Biochemist: What surface of the target does the binder cover?

Structural biologist: A patch of strands and neighboring loops on a BadM/Rrf2 family transcriptional regulator from Actinomycetes. Every structure and outcome here is computed, not measured.

Biochemist: The target sequence is: MRLSARTDYALRAVSELAAAPPGPVPAERIAAAQQIPRRFLDNILLQLRRAGLIHSMRGPEGGYWLARPAEEITLADVIGVIEGRPEFQEHGGYPGAAGPLAAVWAALREHEERLLAETTFAQIVAGR

The starting binder is: MSFEESLEALRKLFSNFDEGFLRKFREMSPEKAFEVFYYLFSNNPKFKDMSLEEWKKIFLIIYEEAKAEQ

Here is the predicted structure of the unmutated complex.
């Protein structure tokens, strides 16, 4: 699976929030810790907030925090917010003797979808 | 800081919450809302000297103010 840079940065940002001590986490801290360019981070945080995955507080003591416990937020949740539904799935079909290849790709996609839906950010930050 | 100074500081911080969070906060039970409030602010160095009792008193004032603004 190939992640866009934006999706990769979003996953890093949520991982940082999941690992952080209690309290609002400033965007500059997220950017520094995860090496995310601010131009991407600010927009990503807005998108995650509008989707209800994070909350924010303005001002010099403000920042961001997860809207739900890290054990309730999955990789699929974040990827879904950033990328939306896939526009195209894989190749439609194969002629003749190659026909069974389509079933192999479908099985791989199903496994990928399941893994992303079952992996929480609590699991991610606990692996560290 | 005095109790009154801490209360005013926390009112100001509370006023900076995004609207989506404020709606959820108002609908929480007092017990859950206190848990979230304490989670967000208790590590702030400004309030390092506040007792748990002061936290509860200030929280209740702010929580009741937030509910009255619905």
């Amino acid at each position: 699976m190939r992640l866009s840079a934006r999706t990769d940065y979003a996953l890093r940002a949520v991982s940082e929030l999941a690992a952080a001590p209690p309290g609002p986490v400033p965007a500059e801290r997220i950017a520094a810790a995860q090496q995310i360019p601010r131009r991407f981070l600010d927009n990503i945080l807005l998108q995650l907030r509008r989707a209800g995955l994070i909350h924010s507080m303005r001002g010099p003591e403000g920042g961001y925090w997860l809207a739900r416990p890290a054990e309730e937020i999955t990789l699929a949740d974040v990827i879904g917010v950033i990328e939306g539904r896939p526009e195209f799935q894989e190749h439609g079909g194969y002629p003749g003797a190659a026909g069974p290849l389509a079933a192999v790709w479908a099985a791989l996609r199903e496994h990928e979808e399941r893994l992303l839906a079952e992996t929480t950010f609590a699991q991610i930050v606990a692996g560290r | 800081m005095s109790f009154e100074e801490s209360l005013e500081a926390l009112r100001k911080l509370f006023s900076n919450f995004d609207e989506g969070f404020l709606r959820k906060f108002r609908e929480m039970s007092p017990e859950k809302a206190f848990e979230v409030f304490y989670y967000l602010f208790s590590n702030n160095p400004k309030f390092k000297d506040m007792s748990l009792e002061e936290w509860k008193k200030i929280f209740l004032i702010i929580y009741e103010e937030a509910k009255a603004e619905q």

How do they meet?

Structural biologist: The target offers H55, S56, M57 and W65 on strands, with P22, G23, P24, R58 and E61 in loops. The binder lies across them with three helices and adjoining loops.

Biochemist: What does the swap S42V do, in the loop after the binder's third helix?

Structural biologist: The calculation favors it. Serine has no steady contact, while valine grazes target P22, perhaps adding a little nonpolar burial. This becomes the current lead.

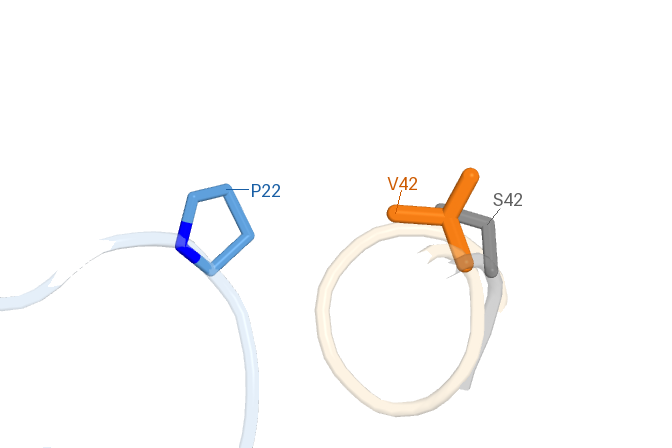
S42V beside target P22, with the old side chain gray, the new one orange and target residues blue. Throughout, dashed lines are the polar contacts of just the one model drawn; the description keeps to bonds found in a majority of the models.

Biochemist: And L13I/F17L, in the first helix and the following loop?

Structural biologist: That pair is disfavored. Binder position 13 still touches target M57 and E61, and position 17 still touches M57 and W65. Binder S15 loses its backbone hydrogen bond to target R58, but that alone may not explain the result.

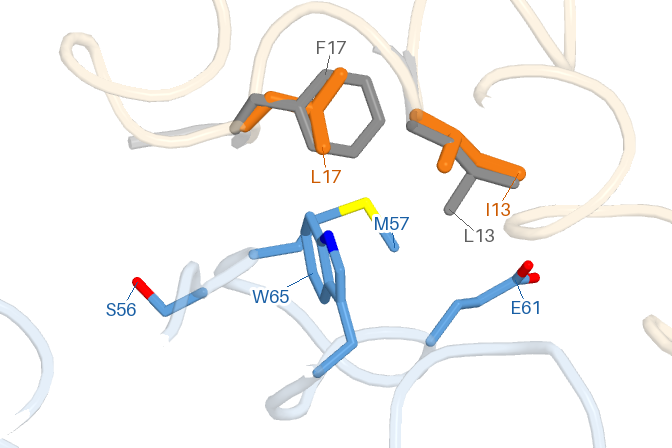
L13I/F17L with target S56, M57, E61 and W65.

Biochemist: What about L40M/N44H, in the third helix and the loop beyond?

Structural biologist: It is strongly disfavored. Methionine keeps leucine's contacts with target P24 and W65 and adds G23, while histidine preserves the hydrogen bond to target E61. However, binder Y39 and N43 lose their hydrogen bonds to the target backbone, and binder K46 no longer rests against E61. The swaps seem to unsettle their neighbors.

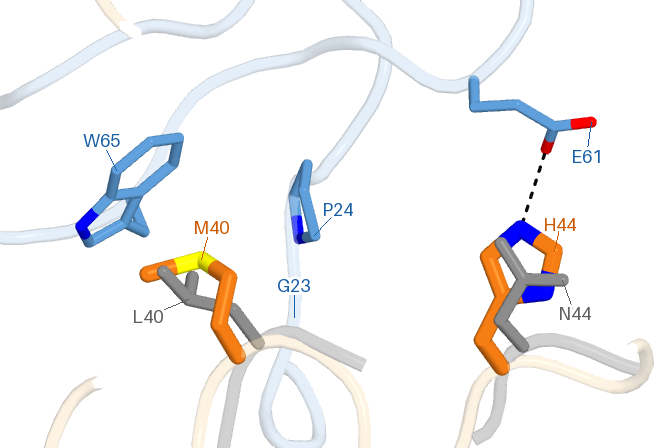
L40M/N44H with target G23, P24, E61 and W65.

Biochemist: How does F21V fare, in the second helix?

Structural biologist: The calculation heavily disfavors it. Valine still reaches target H55 and W65, but probably covers those rings less well than phenylalanine. The backbone hydrogen bond from binder Y39 to target G23 also disappears.

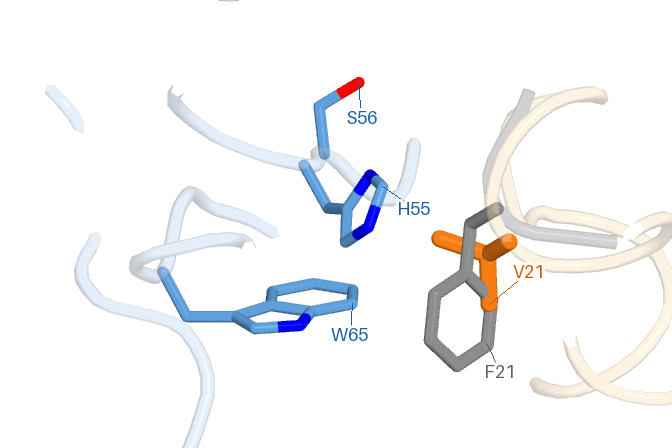
F21V with target H55, S56 and W65.

Biochemist: Suppose L40M comes with N43L?

Structural biologist: That is disfavored. Methionine again adds target G23 to its contacts. Leucine leans on target P22, but its side chain cannot replace asparagine's hydrogen bond to that backbone. Either swap could be responsible.

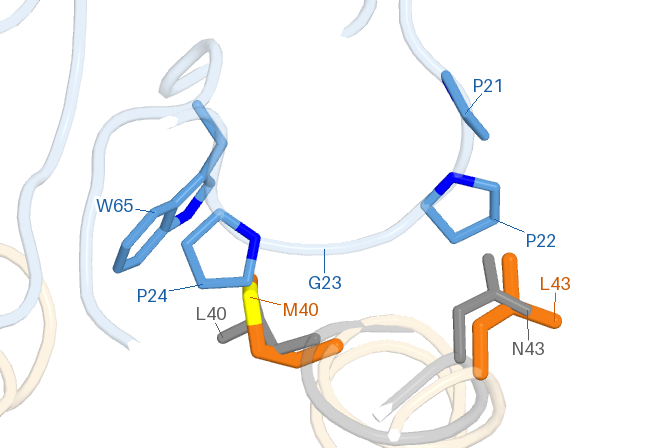
L40M/N43L with target P21 through P24 and W65.

Biochemist: What happens with Y39H/F41P, both in the third helix?

Structural biologist: It is disfavored by a wide margin. In the current lead, Y39 meets target P22 and G23, and F41 lies against target M57. The variant cannot be placed reliably, so its contacts are unknown. Proline may disrupt the helix, though its effect isn't isolated.

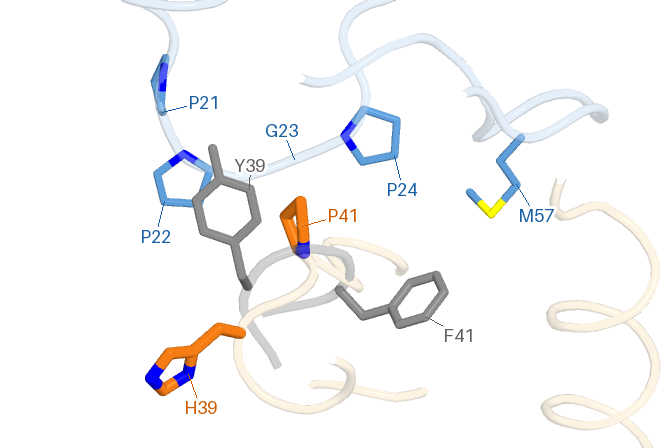
Y39H/F41P with target P21 through P24 and M57.

Biochemist: And F21T?

Structural biologist: Strongly disfavored. Threonine touches target H55 and hydrogen bonds to it, but loses W65. A new polar contact apparently cannot make up for the missing ring.

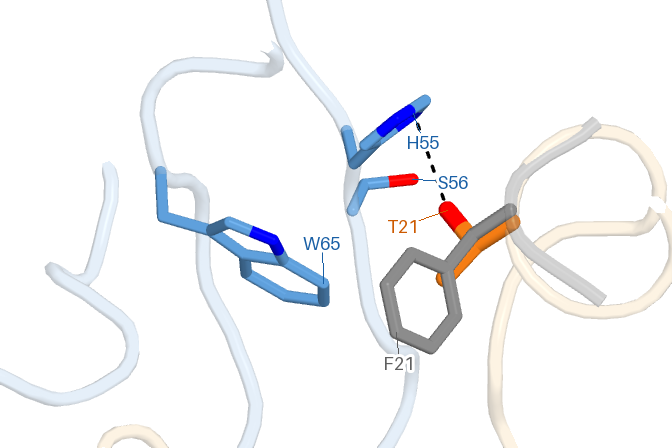
F21T with target H55, S56 and W65.

Biochemist: What does the round with F17R show?

Structural biologist: The calculation sharply disfavors it, and the binder's placement becomes uncertain. Phenylalanine sits against target M57 and W65, so a long, charged side chain plausibly suits that nonpolar spot poorly.

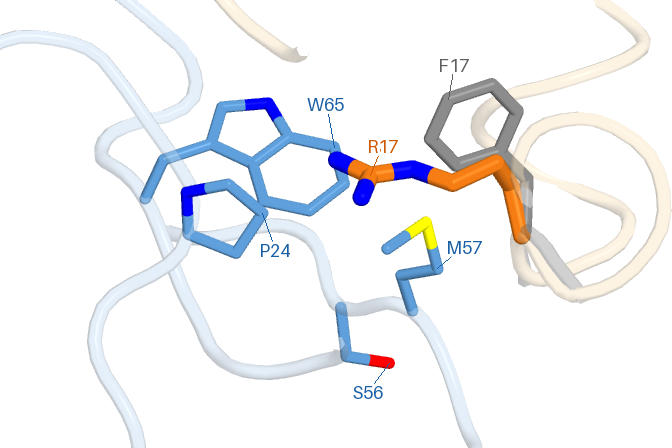
F17R, laid onto the earlier design's pose, with target P24, S56, M57 and W65.

Biochemist: How about F21M?

Structural biologist: It is disfavored, though less than valine or threonine. Methionine retains target H55 and W65, perhaps imitating the ring in part. Elsewhere, binder N16 gains a hydrogen bond to target R58, and binder L40 loses target P24.

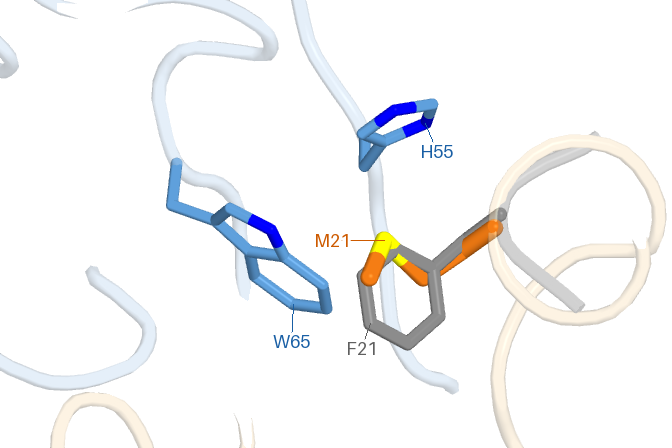
F21M with target H55 and W65.

Biochemist: And F17M/N43S?

Structural biologist: The calculation is about neutral, so the current lead stays. Methionine keeps target M57 and W65, while serine gives up the hydrogen bond to target P22 and only brushes it. Binder S15 loses its bond to target R58, and binder L40 its contact with P24. The contacts don't explain why this costs so little.

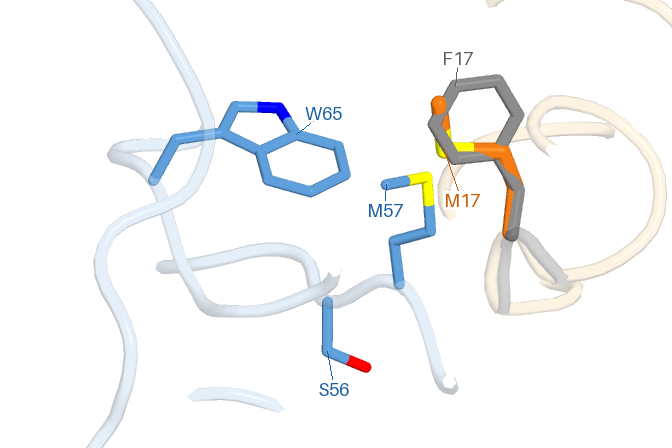
F17M with target S56, M57 and W65.

Biochemist: What does F41W do?

Structural biologist: It is heavily disfavored. Tryptophan keeps target M57 and also reaches P24, while binder K46 stops lying against target E61. The larger ring may crowd the interface despite touching more of it.

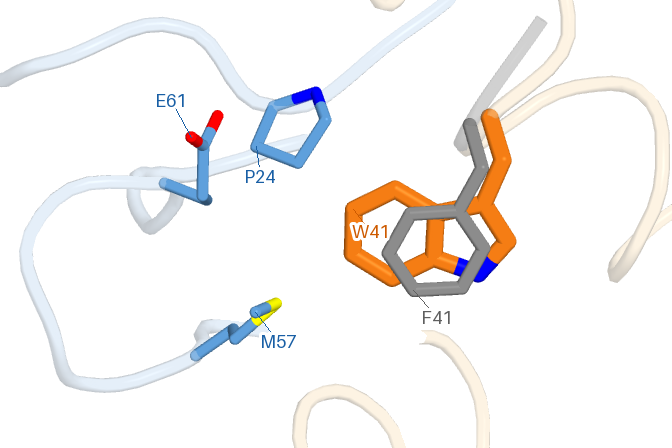
F41W with target P24, M57 and E61.

Biochemist: And the neighboring swaps Y39I/L40I?

Structural biologist: The calculation disfavors them. Position 39 keeps target P22 and position 40 keeps P24 and W65, but the backbone hydrogen bond to target G23 is gone. Isoleucine branches close to the backbone, so two in a row might shift the helix.

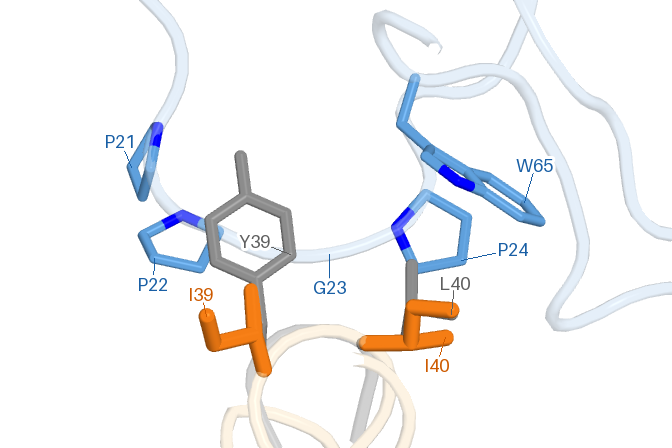
Y39I/L40I with target P21 through P24 and W65.

Biochemist: How does D18S fare, in the loop before the second helix?

Structural biologist: It is strongly disfavored. Aspartate hydrogen bonds to both the backbone and side chain of target S56, and the two backbones also pair. Serine loses all of this, only skimming target R49 and S56, and binder L13 loses target M57. Aspartate's reach and carboxylate probably anchor this loop to the strand.

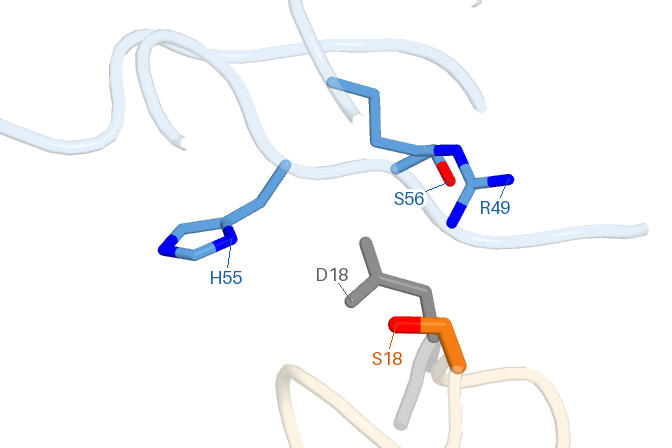
D18S with target R49, H55 and S56.

Biochemist: What about V42L?

Structural biologist: It is neither favored nor disfavored, and valine stays. Leucine makes fuller contact with target P22, and binder N16 gains a hydrogen bond to target R58, but binder L40 loses target P24. These changes may cancel.

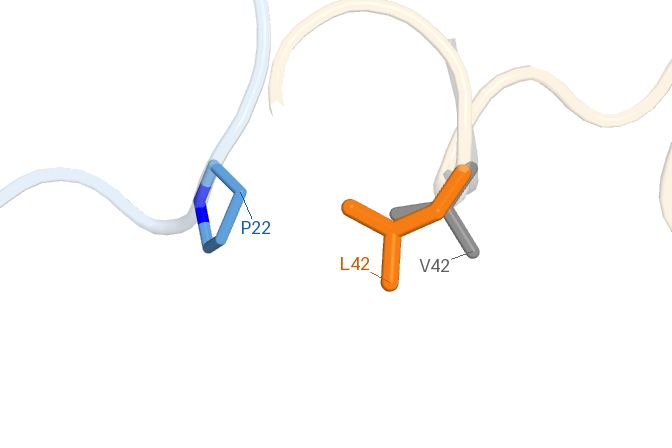
V42L beside target P22.

Biochemist: And L40V/N43Q?

Structural biologist: That combination is disfavored. Valine keeps target P24 and W65, and binder Y39 now reaches W65 too. Glutamine touches target P22 without asparagine's hydrogen bond. Since the serine variant tolerates losing that bond, the shorter side chain at 40 may contribute.

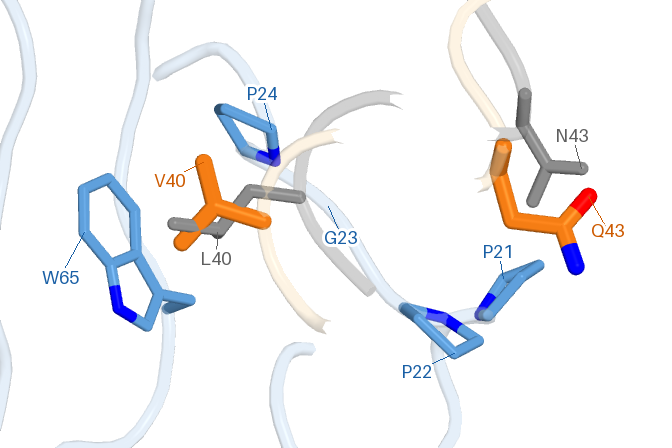
L40V/N43Q with target P21 through P24 and W65.

Biochemist: What comes of L13N/F17A?

Structural biologist: The calculation favors it, and it becomes the current lead, with V42 retained. Asparagine trades leucine's contacts with target M57 and E61 for a hydrogen bond to E61. Alanine only lightly touches target S56, M57 and W65. Binder N16 gains a hydrogen bond to target R58 as binder S15 loses one. A polar partner may suit the glutamate, and less bulk may let the loop settle, but neither swap can take the credit alone.

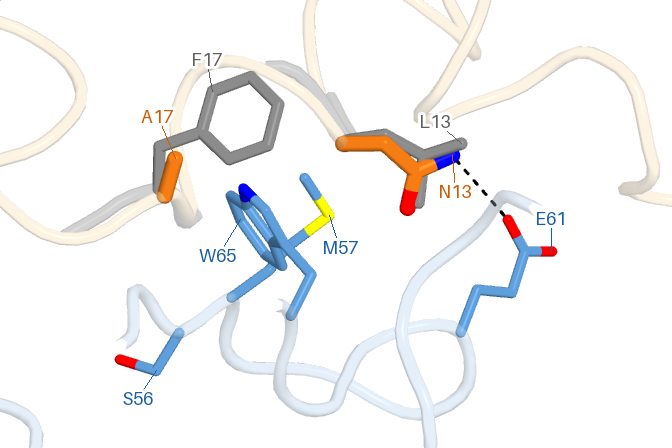
L13N/F17A with target S56, M57, E61 and W65.

Biochemist: How does F21S do on that design?

Structural biologist: It is disfavored. Serine keeps target H55 but loses W65. It costs less than valine or threonine did on the earlier lead, so size may not be everything: their branching could also sit poorly in a helix.

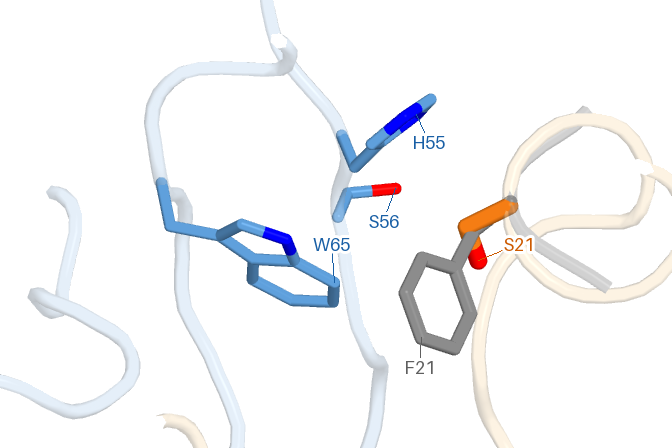
F21S with target H55, S56 and W65.

Biochemist: And A9Y/A17V, in the first helix and its following loop?

Structural biologist: The calculation has no real preference, so neither is kept. Where A9 has no steady contact, tyrosine touches target E61 and hydrogen bonds to it. Valine rests on target M57 alone. Meanwhile, binder N13 loses its hydrogen bond to E61, and binder K46 loses its contact and salt bridge there. Tyrosine seems to replace E61's existing partners.

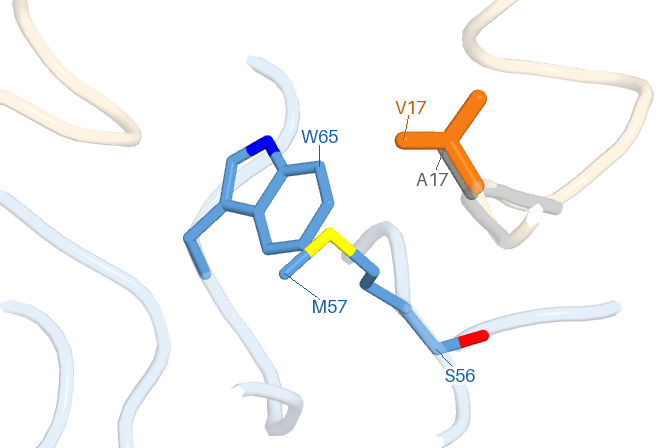
A17V with target S56, M57 and W65.

Biochemist: Which design is best overall?

Structural biologist: The one carrying L13N/F17A/S42V, which is favored over the start and has a confidently predicted interface.

Its sequence is: MSFEESLEALRKNFSNADEGFLRKFREMSPEKAFEVFYYLFVNNPKFKDMSLEEWKKIFLIIYEEAKAEQ

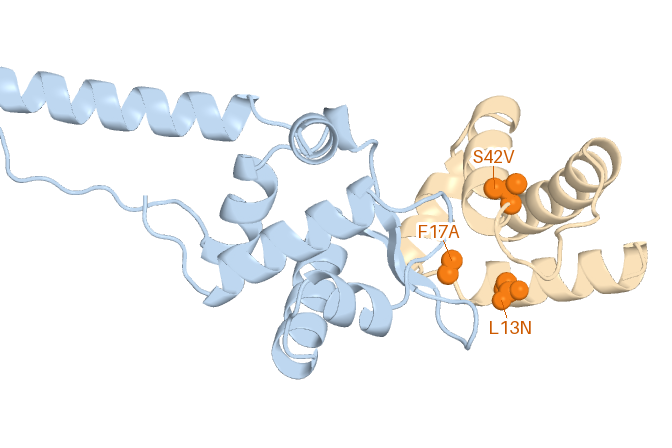
The whole final complex, target pale blue and binder pale orange, with side chains that differ from the start as orange spheres.

Biochemist: So what does this target want from a binder?

Structural biologist: The predictions favor an aspartate at binder position 18 hydrogen bonding to target S56, and phenylalanines at 21, against target H55 and W65, and at 41, against M57. They favor keeping binder Y39, L40 and N43 along the target's P22 to P24 loop, though these only change in pairs, with valine or leucine at 42. Polar partners serve the charged residues: binder N16 for target R58, and binder N13, N44 and K46 for target E61. Position 17 can be as small as alanine when paired with N13.

The predictions argue against arginine at 17, serine at 18, tryptophan at 41 and giving up the ring at 21. They also suggest avoiding proline in the third helix, and show little gain from new contacts that come at the expense of existing ones.